Mutating an antibody Fv against methanol dehydrogenase activator

Target, methanol dehydrogenase activator: MKRTQWKIHGEKLVDENRHIRLSTVDVELPDGVRFTQYVARMPRCAMTLVLNENREALLMYRHRFIIDRWVWELPGGYVDHAEDVANAAAREVQEETGWRPCSMEHLVTYQPSIGSLDQPQEIYLARCAELTDTEPDINEAEDIRWIPLEDAAAMIDRGEIVGAATVVAIYRALSLDA

Starting Fv: VH: EVQLQESGPSLVKPSQTLSLTCSVTGDSVTSGYWSWIRKFPGNKLEYMGYINYGGSTNYHPSLKSRISITRDTSKNQYYLQLNSVTTEDTATYYCARRWGHYWGQGTSVTVSS VL: DIVLTQSPATLSVTPGDSVSLSCRASQSVTMNFHWYQQKSHESPRLLIKYISHLVSGIPSRFSGSGSGTDFTLSINSVETEDFGMYFCQQDYERPYTFGGGTKLEIK

Predicted starting complex, target first:
Amino acid sequence: MKRTQWKIHGEKLVDENRHIRLSTVDVELPDGVRFTQYVARMPRCAMTLVLNENREALLMYRHRFIIDRWVWELPGGYVDHAEDVANAAAREVQEETGWRPCSMEHLVTYQPSIGSLDQPQEIYLARCAELTDTEPDINEAEDIRWIPLEDAAAMIDRGEIVGAATVVAIYRALSLDA
Amino acid sequence: EVQLQESGPSLVKPSQTLSLTCSVTGDSVTSGYWSWIRKFPGNKLEYMGYINYGGSTNYHPSLKSRISITRDTSKNQYYLQLNSVTTEDTATYYCARRWGHYWGQGTSVTVSS
Amino acid sequence: DIVLTQSPATLSVTPGDSVSLSCRASQSVTMNFHWYQQKSHESPRLLIKYISHLVSGIPSRFSGSGSGTDFTLSINSVETEDFGMYFCQQDYERPYTFGGGTKLEIK
């Protein structure tokens, strides 16, 4: 019996920089059809859902040029090679928002576009944060807002939240109360 | 230390355009968010809008049809232009760096015939 | 637009008194709520951000409290330098808005 696993006959680098490695991969389907597929590989990302005691989430408003839209997102970013992921995620929250998480709990790791992109994304929960003197990064946030979780779910429905990690985090946090 | 100073006319006639300049020292107008805020007689404050590091603007909806905020990065200045003024635009105008720490001293503008 | 209503409009006190100034929002602004001070012939300055976080350099006699729609600025033992206008401000929802102000004046 044949399994449905595709055969890989080779991979060629198209281009790369520090953020993305783009390749073509020669593949063969179980029925023998062969074709070339583009594949991207990107560094691991970590994103943090910060909740306060009133179940309000810390979100940032920014423009995403690829889709030309203003959206609400979790703080976070790429995790460098040797850095502990939870510590990197906490530092990104402070740098981007001015709030320092008191603790970090791993919620889930997932792949956002597994058919063509290999980029693990880790989501953390912080159940407290303290305001610091750090000014928010001007390149990351137009607005910083504490948004009730239930309102954030409605914002997903309205297309104000579209980033996969933010959608997953909001729904995961809501399911924990169920 | 960031410092901001407003300059421009103290008297403008109705239907004309109000033009103000904010001169910035201690930081670049290409870094951060640069706002205009006005205080009406009677102490009401209104957030008019801002220009961000990349030159994009955000305006109060009630002003959107007649406000323009621009900058000149070579002079490290940003500007307010308010078209078609009326006596209701009489106010003290402040430039401010967003997040509330740095304000100019304000400039008083009267709109009258 | 979110309306911030400050009360009282004027508060007359003697130096050494302790006072509280009120601000009510027409809808919840969560923690996106701040207090400003403006003395005569000066520009506004930020006192407190995110309800209760004192800005560096602000005397500890100032404090903020509240949640959602009801907020309070407290001054323990008013000093002569504290007289002036006080404004609340929200940046939860655009357009960002200020309260109408409370004048703190000498009795």

The site centred on a target strand running from Glu142 to Trp146 and the loop before it, which carries Glu135, Ile138 and Ala141. Beside the strand lay Asn52, Glu56, Trp99, Leu131 and Pro148. The heavy chain faced the loop and the acidic start of the strand, while the light chain covered the rest of the strand and the surface around Trp146.

Antibody residues carry the prefix H: (heavy) or L: (light) and are numbered sequentially along each chain; residues without a prefix belong to the target. All structures and effects on binding came from a structure prediction model, and none was measured. A script chose the mutations, and each variant was built on and compared with the current lead, initially the starting Fv.

The first variant combined H:Tyr33Val in CDR-H1 with H:Tyr53Ile in CDR-H2. H:Tyr33 had hydrogen-bonded to Glu142 and the backbone of Ile138 and Ala141, and packed against Ile138 and Glu142. H:Tyr53 had rested on Ile138 and Asn139. For this pair, the model expected binding to hold, and the lead stayed as it was. The valine only grazed Ile138, the isoleucine kept contact with Ile138 alone, and L:Arg94 came near the like-charged Arg145. That so many contacts could go at no apparent cost suggested that neither tyrosine was essential.

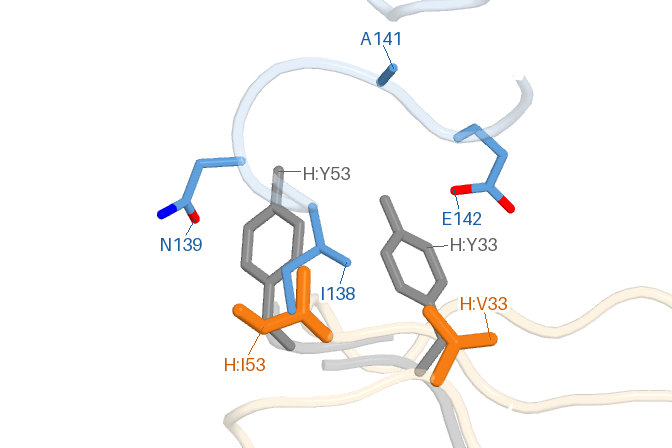
H:Tyr33Val and H:Tyr53Ile near Ile138, Asn139, Ala141 and Glu142, with old side chains in gray, new ones in orange and target residues in blue. The close-ups each come from a single predicted structure, whose polar contacts are dashed; the discussion ignores those that don't recur across predictions.

L:Arg94Met changed a CDR-L3 residue that had formed a salt bridge with Asp143. In silico, this variant's affinity declined sharply relative to the current lead. The model could not place the Fv on the target with confidence, so there were no new contacts to read. Methionine is long and flexible like arginine but uncharged, which pointed to the pairing with Asp143 as the thing that mattered.

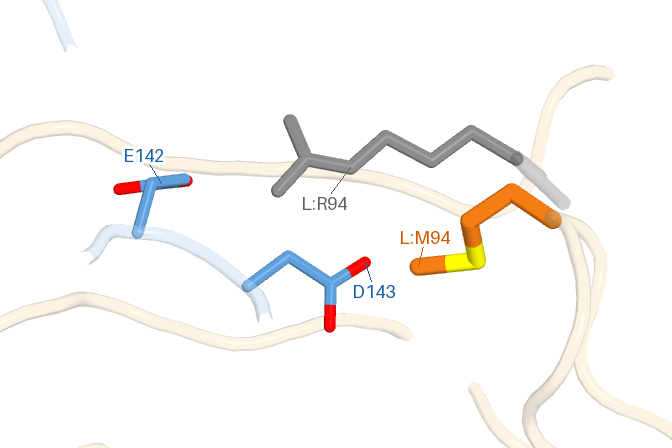
L:Arg94Met beside Glu142 and Asp143.

L:Asn32Val and L:Tyr92Glu were made together. L:Asn32, in CDR-L1, had hydrogen-bonded to the backbone of Ile144 and Trp146 and touched Arg145. L:Tyr92, in CDR-L3, had lain against Arg145 and bonded to it through its own backbone. My guess, going by the prediction, was that the pair greatly weakened binding. No reliable complex emerged. Valine has no amide with which to read a strand's backbone, and glutamate, though opposite in charge to Arg145, offers it no ring to lie on. Either loss could have been responsible.

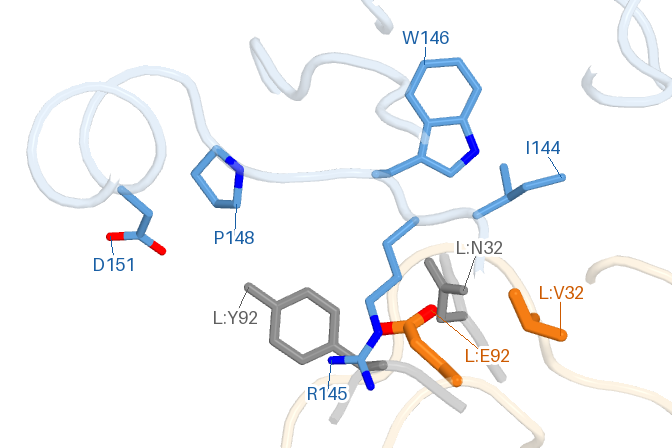
L:Asn32Val and L:Tyr92Glu with Ile144, Arg145, Trp146, Pro148 and Asp151.

H:Tyr33Phe removed only the hydroxyl from the tyrosine that had bonded to Ile138, Ala141 and Glu142. This variant was predicted to bind much like the current lead and was not kept. The phenylalanine packed against Glu142 and made no hydrogen bonds. Those bonds were probably worth little overall, as can happen when water is an equally good partner.

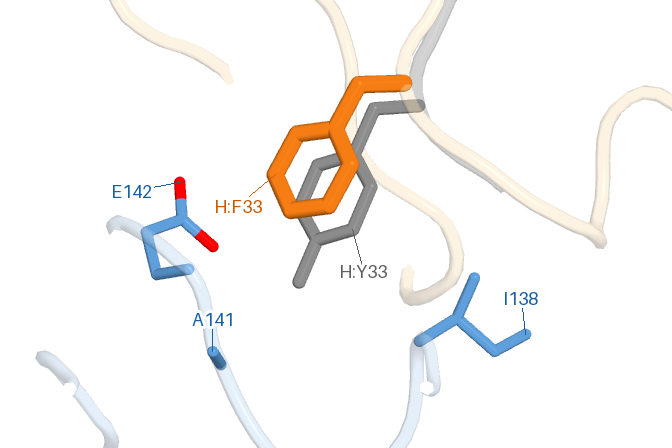
H:Tyr33Phe near Ile138, Ala141 and Glu142.

L:Tyr50Ile replaced the CDR-L2 ring that had sat against Trp99, Leu131 and Trp146. The variant was computed to bind the target far worse, and its position on the target was uncertain. Isoleucine is hydrophobic, but a short, branched side chain presumably could not span this patch as the flat tyrosine ring had.

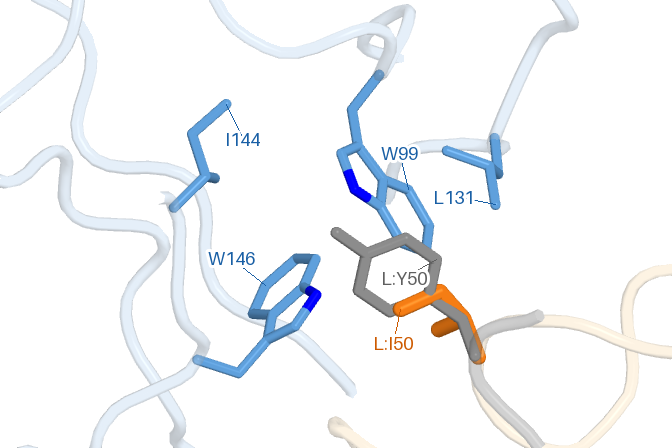
L:Tyr50Ile facing Trp99, Leu131, Ile144 and Trp146.

H:Arg98His altered a CDR-H3 residue that had made a salt bridge with Asp143 and a hydrogen bond to the backbone of Glu142. By the model's account, this variant was likely to bind much less avidly than the current lead. It yielded no trustworthy pose. Histidine is shorter and mostly neutral at physiological pH, so it probably supplied neither the reach nor the charge. Both arginines on Asp143 now looked necessary.

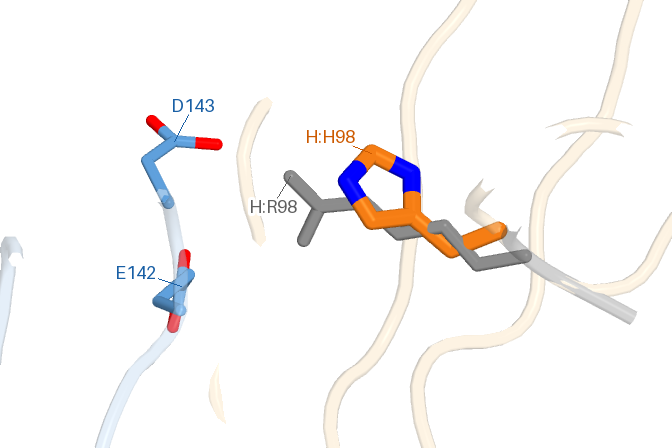
H:Arg98His beside Glu142 and Asp143.

L:Thr30Ser was paired with L:Pro95Ile. L:Thr30, in CDR-L1, had packed against Glu56, Trp146 and Pro148 and hydrogen-bonded to the Trp146 backbone, whereas L:Pro95 in CDR-L3 had no lasting contact with the target. For these mutations, the model expected binding to fall steeply, and it settled on no clear binding mode. Serine keeps the hydroxyl but gives up a methyl group for packing. Losing the proline may also have reshaped the loop that presents L:Arg94, and the two effects could not be separated.

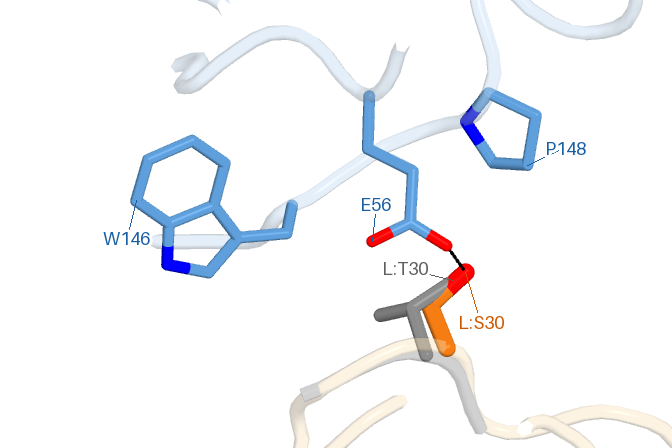
L:Thr30Ser with Glu56, Trp146 and Pro148.

H:Tyr53Trp enlarged the ring that had rested on Ile138 and Asn139, and L:Thr30Asp put a charge in place of the threonine next to Glu56, Trp146 and Pro148. In silico, affinity dropped far below that of the current lead. The docking was too uncertain to give contacts. Repulsion between the aspartate and Glu56 was a plausible cause, although the bulk of the tryptophan could not be ruled out.

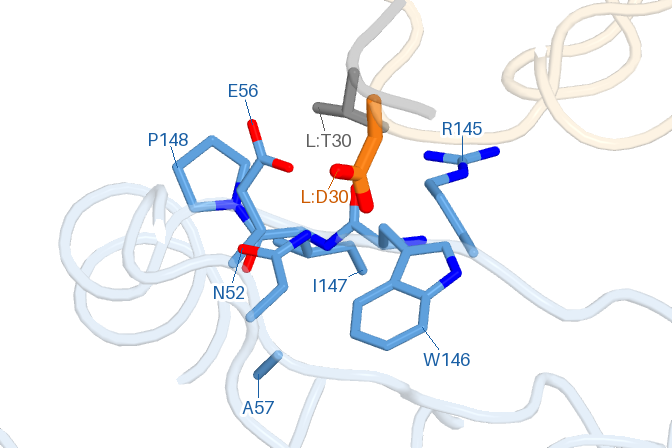
L:Thr30Asp near Glu56, Trp146, Pro148 and their neighbours, with the variant laid onto the earlier design's pose.

H:Tyr53Phe took the hydroxyl off the same ring over Ile138 and Asn139. My reading of the prediction was that it left binding about unchanged, so the starting Fv remained the lead. Phenylalanine kept both contacts. The hydroxyl had made no hydrogen bond to the target, which probably explained why it was not missed.

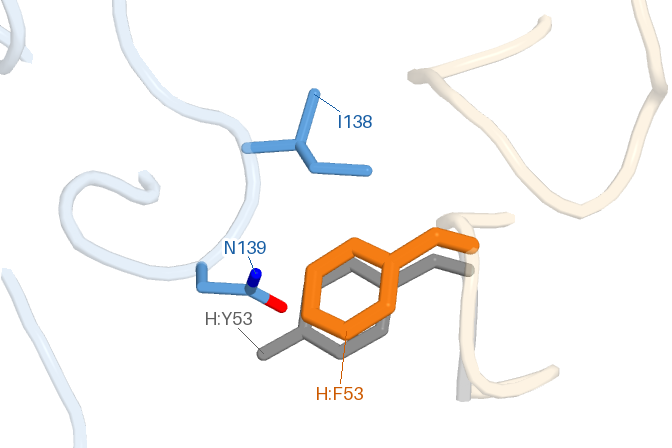
H:Tyr53Phe against Ile138 and Asn139.

H:Ser31Pro changed a CDR-H1 residue that had only brushed Ile138. This variant was modelled as a weaker binder than the current lead. The proline brushed Asn139 instead, a shift too small to explain the result. Proline restricts the backbone and lacks an amide hydrogen, so it may have disturbed the shape of the loop.

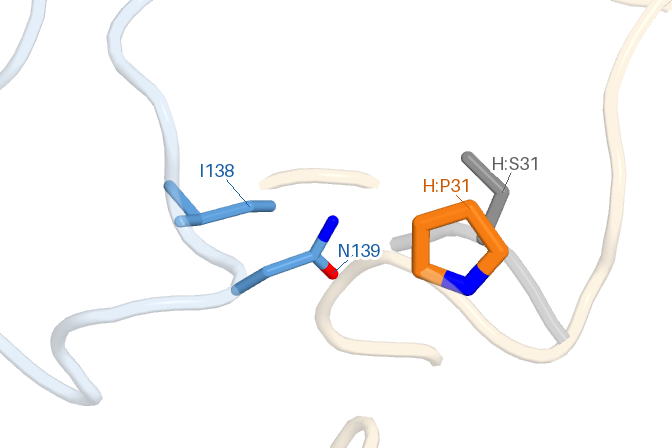
H:Ser31Pro near Ile138 and Asn139.

H:Tyr53Ser swapped the ring on Ile138 and Asn139 for a small polar side chain. The variant was predicted to bind the target better, and it became the current lead. Serine still touched Ile138 but no longer Asn139, so the contacts did not explain the gain. Since phenylalanine, and isoleucine as part of a pair, had made little difference, a small residue may simply have let the target loop sit more comfortably.

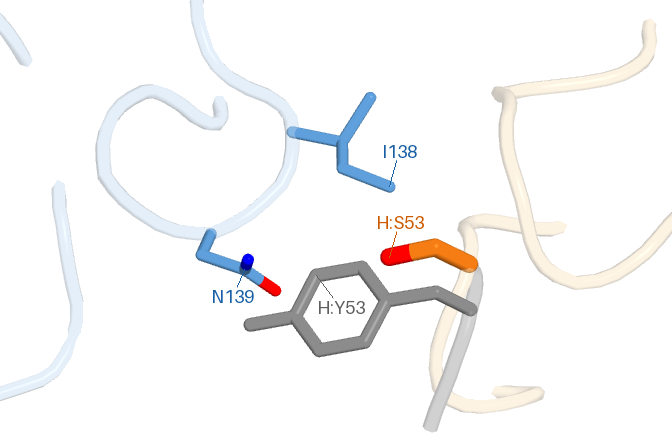
H:Tyr53Ser beside Ile138 and Asn139.

On that lead, L:Thr30His and L:Tyr50Trp introduced larger side chains on either side of Trp146. The threonine had also touched Glu56 and Pro148, and the tyrosine Trp99 and Leu131. The model made this variant likely to bind far less avidly than the current lead and found no convincing arrangement for it. Crowding at either position could have been the cause. Keeping an aromatic ring at L:50 was not enough in this combination.

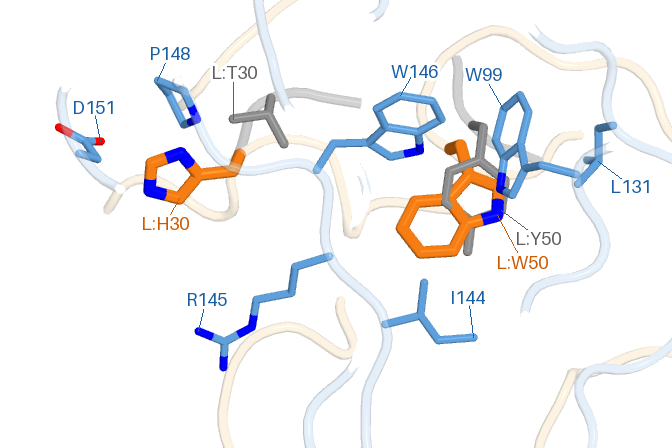
L:Thr30His and L:Tyr50Trp with Trp99, Leu131, Ile144, Arg145, Trp146, Pro148 and Asp151.

H:Tyr50Gln replaced the CDR-H2 tyrosine that had both packed against Glu142 and hydrogen-bonded to it. For this mutation, the model expected binding to fall a long way. Glutamine scarcely reached Glu142, and H:Ser53 lost its contact with Ile138. L:Arg94 gained a salt bridge to Glu142, which evidently did not compensate. Glutamine can donate hydrogen bonds, so the likely deficit was the rigid ring that had held a donor in place and supported the glutamate.

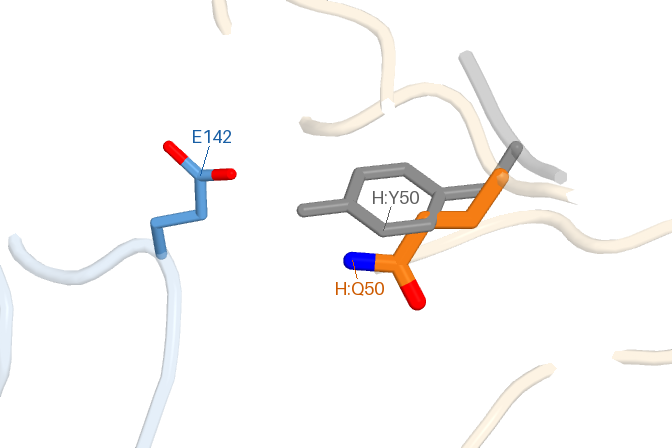
H:Tyr50Gln beside Glu142.

H:Tyr50Lys and L:Tyr50Ile together removed the heavy-chain ring on Glu142 and the light-chain ring on Trp99, Leu131 and Trp146. In silico, affinity was much lower than for the current lead, and no dependable pose was obtained. Lysine might in principle pair with Glu142, but L:Tyr50Ile had already been very damaging alone. The variant therefore said little about the lysine beyond its failure to rescue the complex.

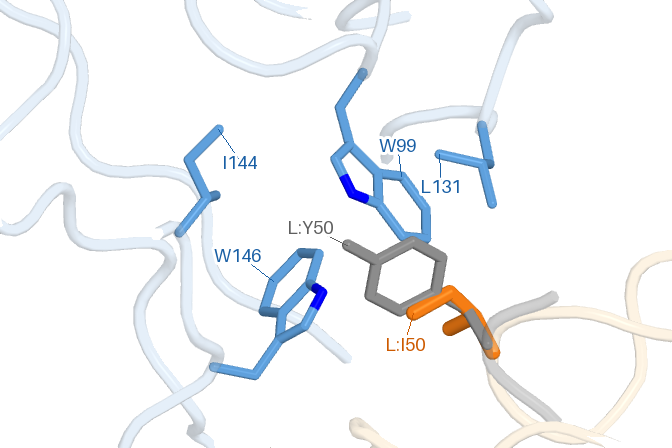
L:Tyr50Ile with Trp99, Leu131, Ile144 and Trp146.

H:Arg98Tyr was combined with L:Tyr92Asn. The arginine had engaged Asp143 and the Glu142 backbone, and the tyrosine had lain along Arg145 with a backbone hydrogen bond to it. My guess from the modelling was that the pair severely weakened binding. The orientation of the Fv was left unresolved. Loss of the charge at H:98 could have been sufficient, as the histidine variant suggested, so the cost of the asparagine remained unknown.

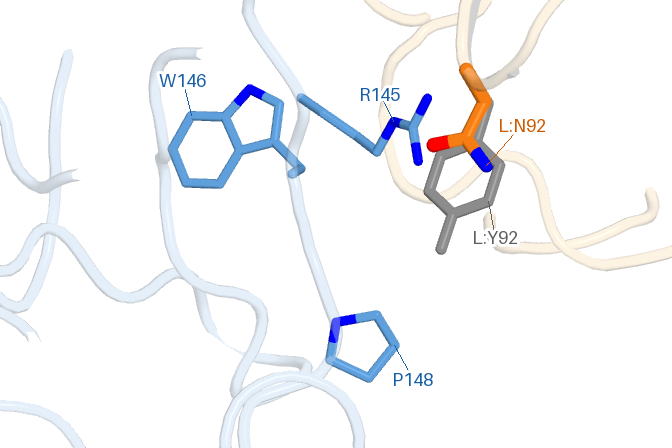
L:Tyr92Asn near Arg145, Trp146 and Pro148, with the variant superposed on the earlier design's pose.

H:Ser31Met and H:Tyr33Phe both fell in CDR-H1. In the current lead, the serine had made only glancing contact with Ile138, while the tyrosine had packed against Ile138 and Glu142 and hydrogen-bonded to the backbone of the former and to the latter. This variant was predicted to be a stronger binder and became the new lead, retaining H:Tyr53Ser. Methionine packed against Ile138, and phenylalanine against Ile138 and Glu142. H:Ser53 gained a hydrogen bond to the Ile138 backbone, and H:Arg97 added packing to its salt bridge with Glu135. A more hydrophobic surround for Ile138 was a reasonable explanation. H:Tyr33Phe had been neutral in the starting Fv, but the methionine was never tried alone, so the credit belonged to the pair.

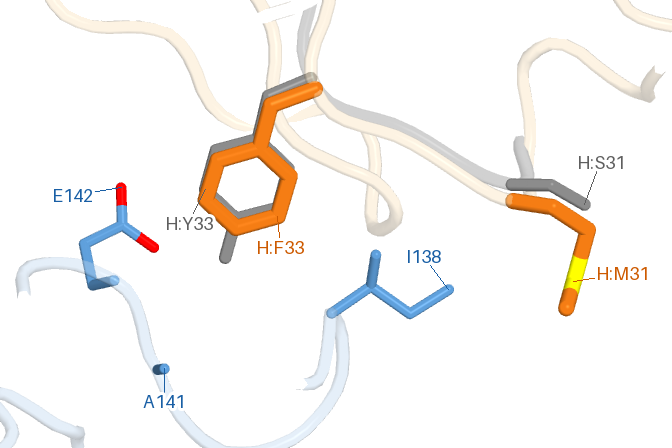
H:Ser31Met and H:Tyr33Phe around Ile138, Ala141 and Glu142.

L:Tyr50Leu and L:Tyr92Phe changed the rings that had covered, respectively, the Trp99, Leu131 and Trp146 patch and Arg145. The variant was computed to bind the target far worse than the current lead and could not be docked with any certainty. Phenylalanine preserves the ring and can make the same backbone bond, so I suspected the leucine, which resembles the isoleucine tried earlier. Neither mutation was isolated, however.

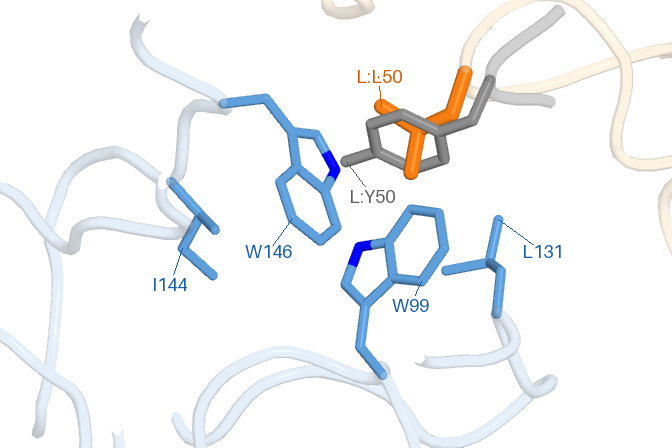
L:Tyr50Leu facing Trp99, Leu131, Ile144 and Trp146.

The best design overall carried H:Ser31Met, H:Tyr33Phe and H:Tyr53Ser, with the light chain unchanged. It was predicted to bind better than the starting Fv, and its interface was modelled with confidence. That interface also included a hydrogen bond from H:Asn52 to Glu142, and H:Trp99 packed against Glu135, Pro136 and Ile144.

Final Fv: VH: EVQLQESGPSLVKPSQTLSLTCSVTGDSVTMGFWSWIRKFPGNKLEYMGYINSGGSTNYHPSLKSRISITRDTSKNQYYLQLNSVTTEDTATYYCARRWGHYWGQGTSVTVSS VL: DIVLTQSPATLSVTPGDSVSLSCRASQSVTMNFHWYQQKSHESPRLLIKYISHLVSGIPSRFSGSGSGTDFTLSINSVETEDFGMYFCQQDYERPYTFGGGTKLEIK

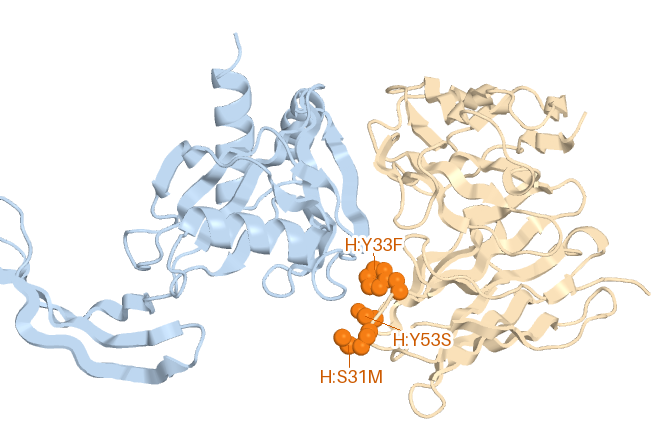
The whole final complex, with the target in pale blue, the Fv in pale orange and the side chains that differ from the start as orange spheres.

For this target, the predictions favored a firm hold on the strand from Glu142 to Trp146. They called for arginines at H:98 and L:94 to meet Asp143, tyrosine at H:50 to support and bond to Glu142, and tyrosine at L:50 to cover Trp99, Leu131 and Trp146. A single substitution at each of these positions was very costly. They also favored keeping L:Thr30 and L:Asn32 on the strand's backbone and L:Tyr92 on Arg145, although these were only changed alongside other residues. H:Arg97 on Glu135 and L:Tyr96 on Asp143 persisted but went untested.

The room for predicted improvement lay around Ile138, where a small serine at H:53 and the hydrophobic pair of methionine at H:31 and phenylalanine at H:33 did best. The changes to avoid were removing positive charge near Asp143, trading either Tyr50 for a non-aromatic residue, placing proline at H:31 and, less certainly, putting an acid or a bulky side chain at L:30 beside Glu56 and Trp146.